The starting design is a nanobody that sits against a largely helical, acidic face of a DUF2789 domain-containing protein from Oceanospirillaceae. Every structure and binding effect described here is predicted by computation, not measured.

Target sequence: MLYYDTEMQQLFKQLGLNDDPDSIDDFIEQNKIYTHELHIADAPCWSKSQSDFLRESIYYDSKWSDSIDELDIILRN

Starting nanobody: DVQLVESGGGLVQPGGSLRLSCAASESIFKSKAMAWYRQGPGEQRELVAVIASSGLTSYADSVKGRFTISRDNAKNMVYLLMSNLRPEDTAVYYCNRLYYPPWGQGTQVTVSS

Predicted structure:
Amino acid sequence: MLYYDTEMQQLFKQLGLNDDPDSIDDFIEQNKIYTHELHIADAPCWSKSQSDFLRESIYYDSKWSDSIDELDIILRN
Amino acid sequence: DVQLVESGGGLVQPGGSLRLSCAASESIFKSKAMAWYRQGPGEQRELVAVIASSGLTSYADSVKGRFTISRDNAKNMVYLLMSNLRPEDTAVYYCNRLYYPPWGQGTQVTVSS
């Protein structure tokens, strides 16, 4: 039984998404990434502003990059 | 200056095993998700396996159950243990931080009888 840490919940809040564990579970289940080459920021679930945030956070190695890495892996499982 | 050094490739028979190693600079490795990619002849580079700093892993379907990614955070090392190798695993294997543009030289894995 898995739960999401504070940093993951803060990432969802930063993305403008519901950050309770059940909502995070639903988002992950609905938005799995099956394409090996797809950059997480290019997944179809994001708005342009969400995509730009993800891409810039990875590129500039922001405080969010570790949580984005975790989400990336979770979305591909 | 950023450095990635892949090693451990070679020629193996089908069903064989290899262990690839990746030494990364601290600036690349530093608490980031690390990945192995591969590129076969005339193919696009594909993501093979990913490991988060937490140890959480993900694998391409084609390698699940056969490959194991691991990391040693103290040594800034990433490994790929490849078992039950098949001819379609023939590729140059690259290690990198997930989505990081500069690539190393890679290490050649050739599976042929």
């Amino acid at each position: 039984m898995l739960y999401y840490d504070t940093e993951m919940q803060q990432l969802f809040k930063q993305l403008g998404l519901n950050d309770d564990p059940d909502s995070i579970d639903d988002f992950i289940e609905q938005n799995k990434i099956y394409t090996h080459e797809l950059h997480i920021a290019d997944a179809p679930c994001w708005s342009k502003s969400q995509s730009d945030f993800l891409r810039e956070s990875i590129y500039y190695d922001s405080k969010w990059s570790d949580s984005i890495d975790e989400l990336d892996i979770i979305l591909r499982n | 200056d950023v450095q990635l050094v892949e090693s451990g490739g070679g020629l193996v028979q089908p069903g064989g095993s290899l262990r690839l190693s990746c030494a990364a600079s601290e600036s690349i490795f530093k608490s980031k998700a690390m990945a192995w990619y591969r590129q076969g002849p005339g193919e696009q580079r594909e993501l093979v396996a990913v490991i988060a700093s937490s140890g959480l892993t993900s694998y391409a379907d084609s390698v699940k159950g056969r490959f194991t990614i691991s990391r040693d955070n103290a040594k800034n090392m990433v490994y790929l243990l490849m078992s039950n190798l098949r001819p379609e695993d023939t590729a140059v294997y690259y290690c990198n931080r997930l989505y990081y543009p500069p690539w190393g030289q890679g290490t050649q894995v050739t599976v042929s009888s």

Residues are numbered sequentially along each chain, not by an antibody scheme. In the binder's CDR1, K32 forms salt bridges with target D61 and D66, and A33 rests on target D69. In CDR2, V50 and L56 cover target I73. In CDR3, R97 pairs with target D61, while Y99 lies against target H39, I58 and D72. Framework residues L47 and A60 touch target H36.

Each mutant is made from, and compared with, the best design so far, called the working design. All changes are in the binder.

## Mutant 1

The backbone of binder T57 hydrogen-bonds to target N77, and S58 grazes target I73, R76 and N77. What does T57->A + S58->D do?

It is predicted to impair binding and is dropped. No reliable model of the complex emerges, so contacts cannot explain the loss. One possibility is that a charged aspartate is unwelcome beside the target's hydrophobic I73.

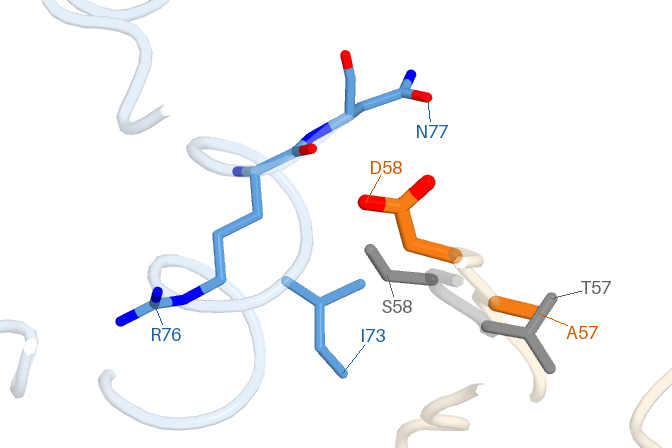
T57->A + S58->D is shown near target I73, R76 and N77, with old side chains gray, new ones orange and target residues blue. Here and below, any dashes link polar atoms that lie close in one sampled model; some don't hold up in repeat predictions, and the text doesn't count them.

## Mutant 2

Binder A33 packs against target D69 and hydrogen-bonds to it through the backbone, while L98 only brushes target D69 and D72. How does A33->D + L98->R fare?

Computed binding goes down, so the starting design stays. The mutant's placement is uncertain. An aspartate at 33 could repel target D69, although this pair does not separate the two changes.

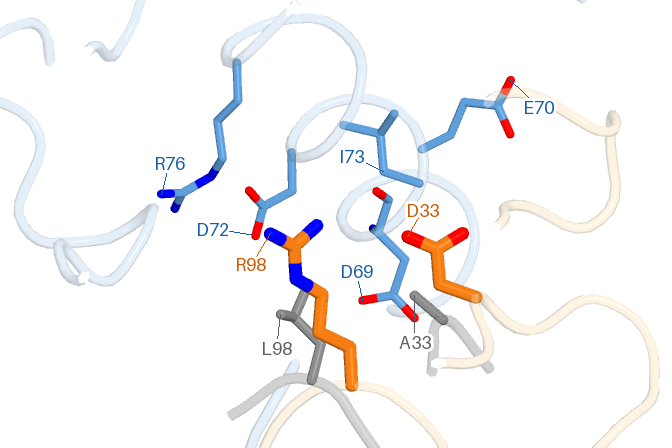
A33->D + L98->R appears beside target D69, D72 and R76.

## Mutant 3

What follows from I51->L + L56->A, where binder I51 hardly reaches target I73 and L56 lies against it?

This mutant is predicted to bind worse and is set aside. Its contacts cannot be read with confidence, but trimming leucine to alanine plausibly removes hydrophobic cover from target I73.

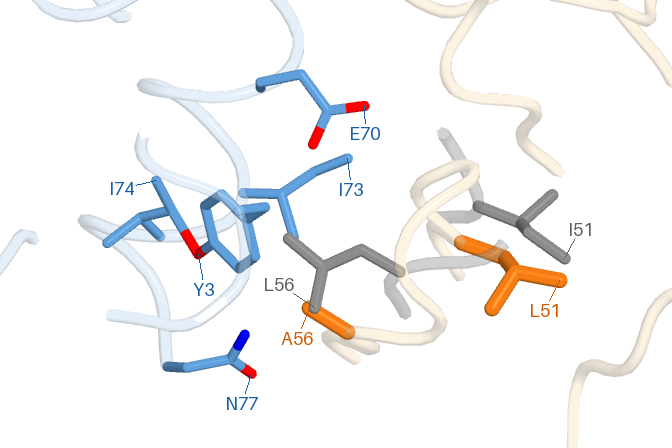
I51->L + L56->A is drawn with target E70, I73 and I74.

## Mutant 4

Binder A33 holds target D69 by a backbone hydrogen bond, and S58 skims target I73, R76 and N77. What happens with A33->P + S58->L?

The pair is predicted to impair binding and is not kept. There is no dependable structure to inspect. Proline lacks a backbone NH and restricts loop shape, so it may disrupt the bond to target D69.

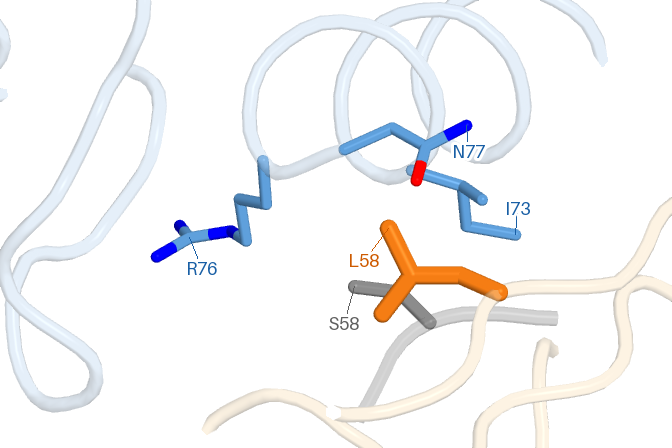
S58->L is shown beside target I73, R76 and N77.

## Mutant 5

Binder K32 forms salt bridges with target D61 and D66 and a hydrogen bond with S65, while the backbone of T57 bonds to target N77. What is the effect of K32->R + T57->M?

Computed binding goes up sharply, and this becomes the working design. R32 bridges target D61 and D69 and leans on S65, and M57 keeps the backbone bond. Binder K30 also gains a salt bridge to target D61, and S58 a hydrogen bond to target N77. Arginine's broad charged tip may span this acidic patch better than lysine's, though methionine could share the credit.

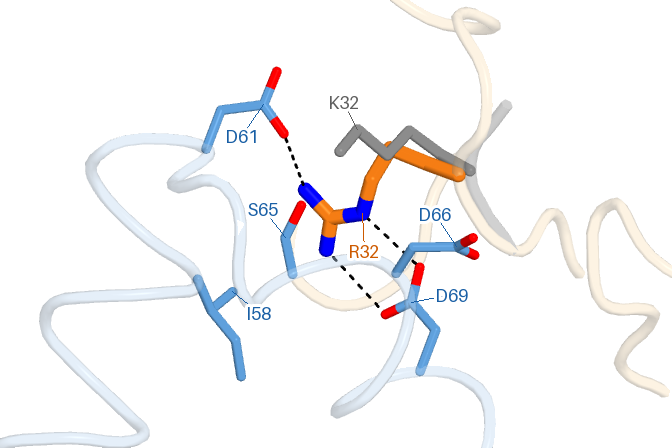
K32->R appears among target D61, S65, D66 and D69.

## Mutant 6

Binder S31 makes only slight contact with target D66, whereas A33 sits directly on target D69. Where does S31->K + A33->M lead?

It is predicted to bind far worse, leaving the working design unchanged. No clear binding arrangement is found. Methionine may be too bulky where the binder's backbone runs so close to the target helix.

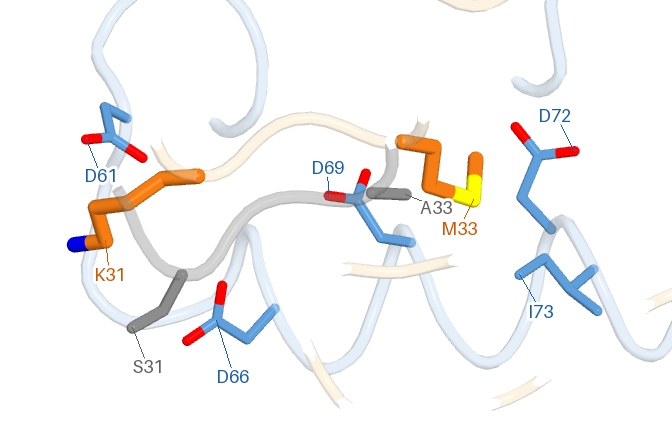
S31->K + A33->M is drawn near target D61, D66 and D69.

## Mutant 7

With binder A33 against target D69 and S54 hydrogen-bonded to target E70, what does A33->Y + S54->N bring?

Computed binding goes down steeply, and both changes are discarded. The complex cannot be modelled confidently. Tyrosine might crowd the helix, and asparagine might not reproduce serine's bond to target E70.

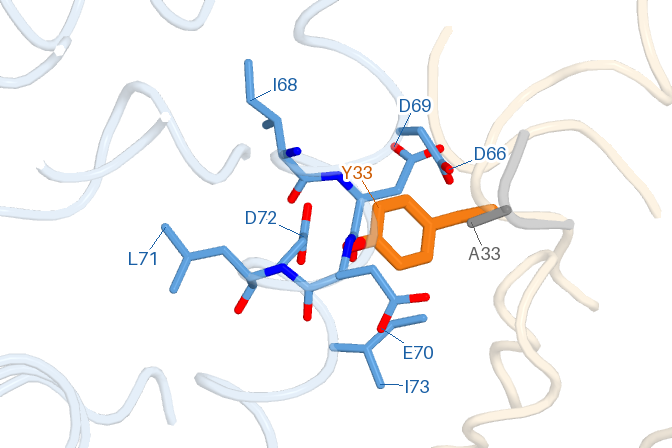
A33->Y is laid onto the earlier design's pose, near target D66, D69, E70 and I73.

## Mutant 8

Binder V50 touches target I73, and L56 now covers both I73 and I74. How does V50->A + L56->F compare?

It is predicted to impair binding greatly and is dropped. A50 still meets target I73, F56 spreads over target E70, I73 and I74, and binder L98 settles against target D72 and I73. However, binder K30 loses its salt bridge to target D61, R32 its packing against target S65, and M57 its backbone bond to target N77. Reshaping the hydrophobic patch may shift the binder enough to spoil contacts on either side.

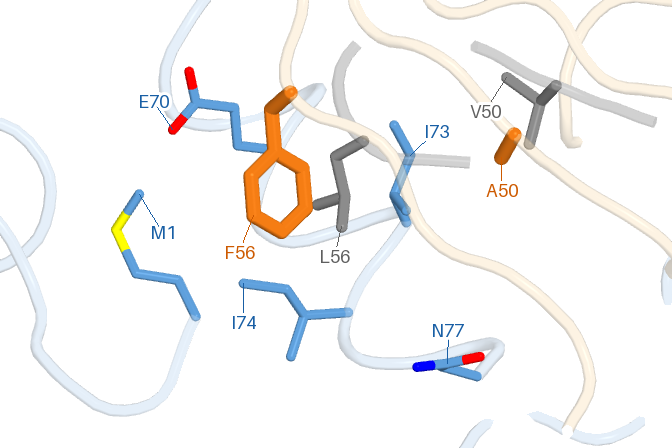
V50->A + L56->F is shown with target E70, I73, I74 and N77.

## Mutant 9

Binder A52 grazes target E70 and I73. Y99 nestles among target H39, I40, I58 and D72, hydrogen-bonding to D72, R76 and the I40 backbone. What comes of A52->S + Y99->L?

The mutant is predicted to bind much worse and is not kept. Its position on the target is unresolved. Leucine has neither tyrosine's ring nor its hydroxyl, so it probably cannot supply the same blend of packing and hydrogen bonding.

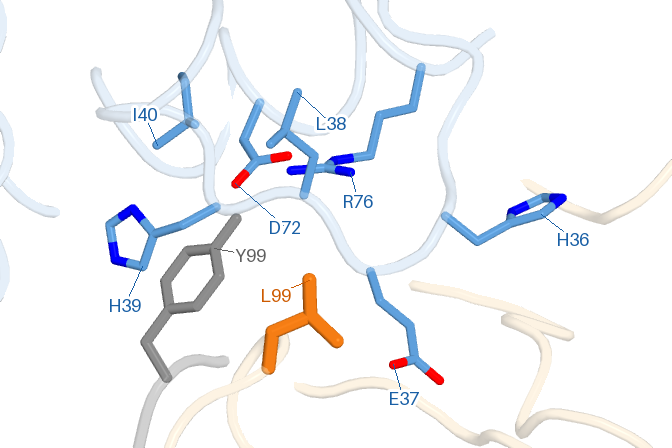
Y99->L appears near target H39, I40, D72 and R76.

## Mutant 10

Binder S54 hydrogen-bonds to target E70, and R97 forms a salt bridge with target D61. What does S54->L + R97->E do?

Computed binding goes down a long way, and the working design stands. Without a trustworthy structure, chemistry offers the likely reasons: leucine's side chain cannot hydrogen-bond, and glutamate would face a like charge at target D61.

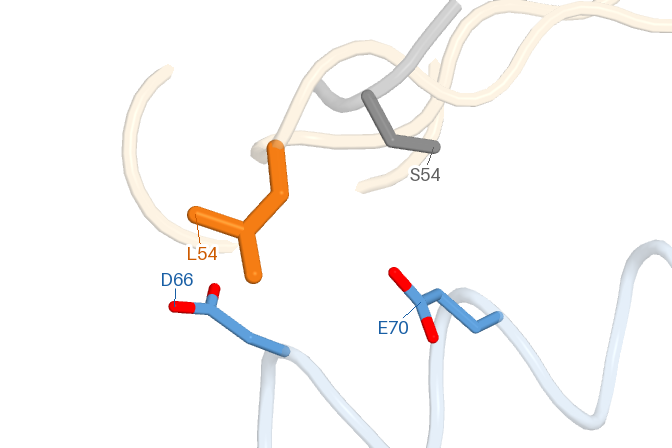
S54->L is drawn beside target D66 and E70.

## Mutant 11

Binder R32 pairs with target D61 and D69 and rests on S65, while A52 scarcely meets target E70 and I73. How does R32->K + A52->S turn out?

It is predicted to impair binding severely, so R32 and A52 stay. S52 gains a hydrogen bond to target E70. K32 returns to target D61, S65 and D66, and binder K30 loses its salt bridge to target D61. This reversal suggests that arginine helps organize the charged contacts, although S52 may carry a cost of its own.

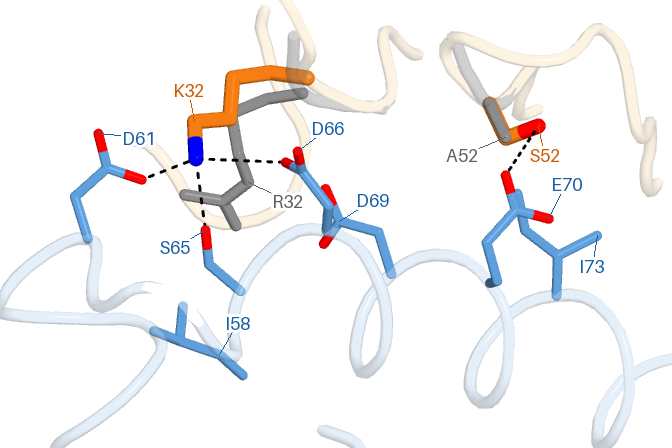
R32->K + A52->S is shown with target D61, S65, D66, D69 and E70.

## Mutant 12

Binder S58 hydrogen-bonds to target N77, and L98 lightly touches target D69 and D72. What happens with S58->L + L98->R?

This mutant is predicted to bind far better and becomes the working design. L58 trades the hydrogen bond for packing against target I73 and R76. R98 forms a salt bridge with target D72, despite lying near the positive R76. Wider hydrophobic contact and a new charge pair probably outweigh those costs.

Each change appeared earlier alongside a replacement of binder A33, in mutants 2 and 4. That points to position 33 as the likely problem there, though the rest of the binder also differed.

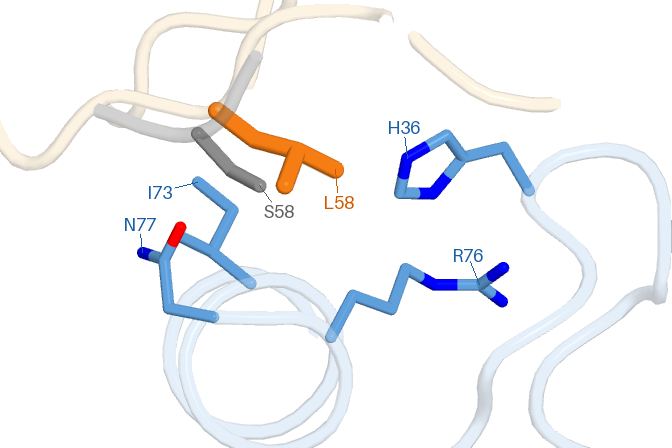
S58->L appears beside target H36, I73, R76 and N77.

## Mutant 13

Binder A33 still lies on target D69, and Y99 keeps its network around target I40, D72 and R76. What is the effect of A33->Y + Y99->W?

Computed binding goes down heavily, and neither change is carried forward. No convincing complex is obtained. Both larger side chains may be hard to accommodate, and tryptophan lacks tyrosine's hydroxyl.

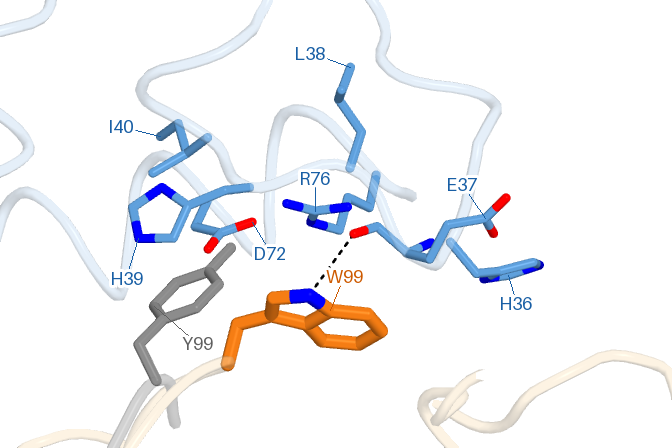
Y99->W is drawn among target H39, I40, D72 and R76.

## Mutant 14

Binder R32 forms salt bridges with target D61 and D69, as R98 does with target D72. Where does R32->K + R98->L lead?

It is predicted to bind far worse, so both arginines remain. The new contacts are uncertain. Because M57 and L58 are still present, the result implies that at least one of the arginines matters greatly, presumably through charge pairing.

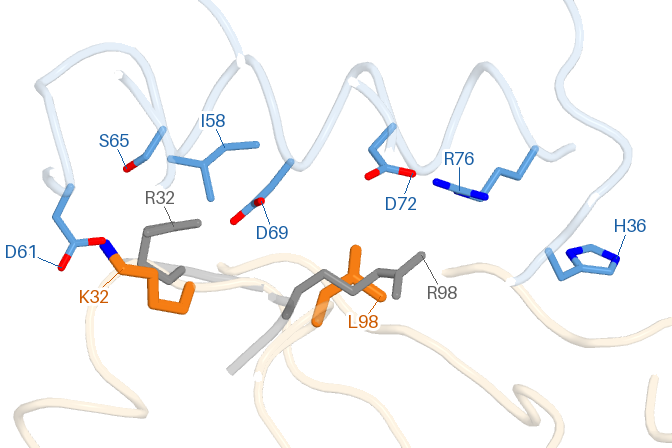
R32->K + R98->L is shown near target D61, D69, D72 and R76.

## Mutant 15

Binder K30 and R32 both pair with target D61, and R32 also reaches target S65 and D69. What does K30->R + R32->L bring?

The pair is predicted to impair binding substantially and is rejected. R30 hardly contacts target D61, and L32 merely packs against it. The salt bridges from both positions are gone, which probably leaves the acidic patch poorly compensated.

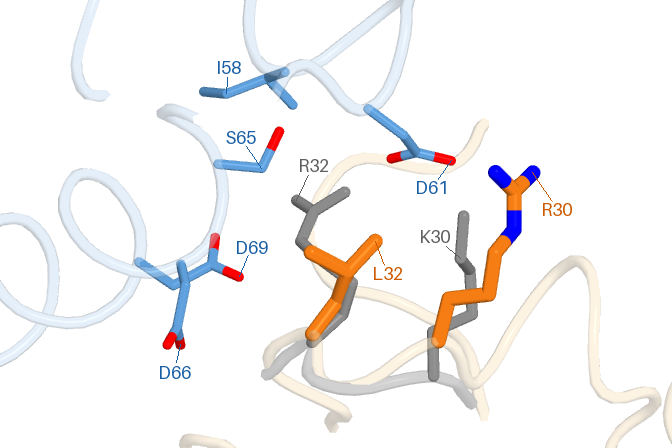
K30->R + R32->L appears with target D61, S65, D66 and D69.

## Mutant 16

With binder R32 bridging target D61 and D69, and R98 paired with target D72 near R76, how does R32->H + R98->Y fare?

Computed binding goes down, and the working design is retained. H32 hydrogen-bonds to target D61, and Y98 both touches and hydrogen-bonds to target D72. Binder K30 loses its salt bridge, and L58 its packing against target I73. Hydrogen bonds seem to be an incomplete substitute for charge pairs here.

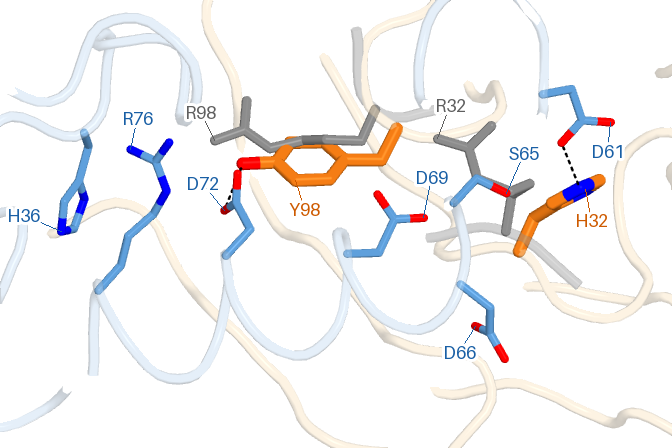
R32->H + R98->Y is drawn beside target D61, D69, D72 and R76.

## The final design

The best design is mutant 12, which carries K32->R + T57->M + S58->L + L98->R. It is predicted to bind far better than the start, and its interface is modelled with confidence.

Final sequence: DVQLVESGGGLVQPGGSLRLSCAASESIFKSRAMAWYRQGPGEQRELVAVIASSGLMLYADSVKGRFTISRDNAKNMVYLLMSNLRPEDTAVYYCNRRYYPPWGQGTQVTVSS

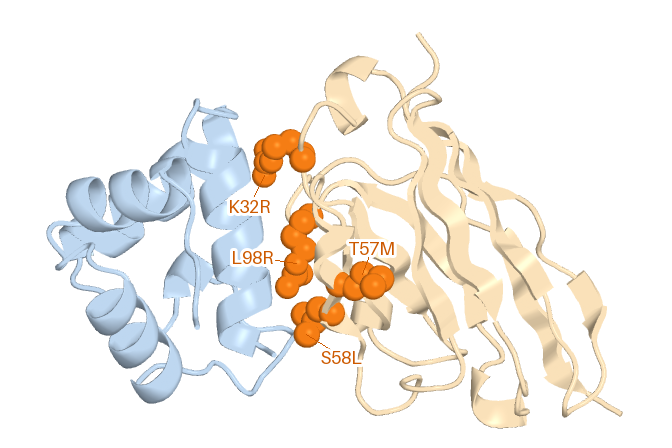
The whole final complex is shown with the target pale blue, the binder pale orange and the side chains that differ from the start as orange spheres.

## What this target wants

The predictions favor positive side chains facing the target's acids: binder K30, R32 and R97 around target D61, R32 also reaching D69, and R98 at D72. Arginine appears to suit position 32 best. They also favor medium-sized aliphatic side chains over target I73, supplied by binder V50, L56 and L58, and a tyrosine at 99 that combines packing with hydrogen bonds to target I40, D72 and R76.

Small residues complete the modelled fit. Binder A33 lies close against target D69, while S53 and S54 hydrogen-bond to target D66 and E70. Binder M57 reaches target N77 through its backbone, so the side chain preferred there is unclear.

Changes always came in pairs, so advice on any single position is an inference. Still, the predictions argue against replacing binder A33 or Y99, adding acidic residues at this interface, removing the positive charge at 32, 97 or 98, or markedly resizing the side chains at 50 and 56.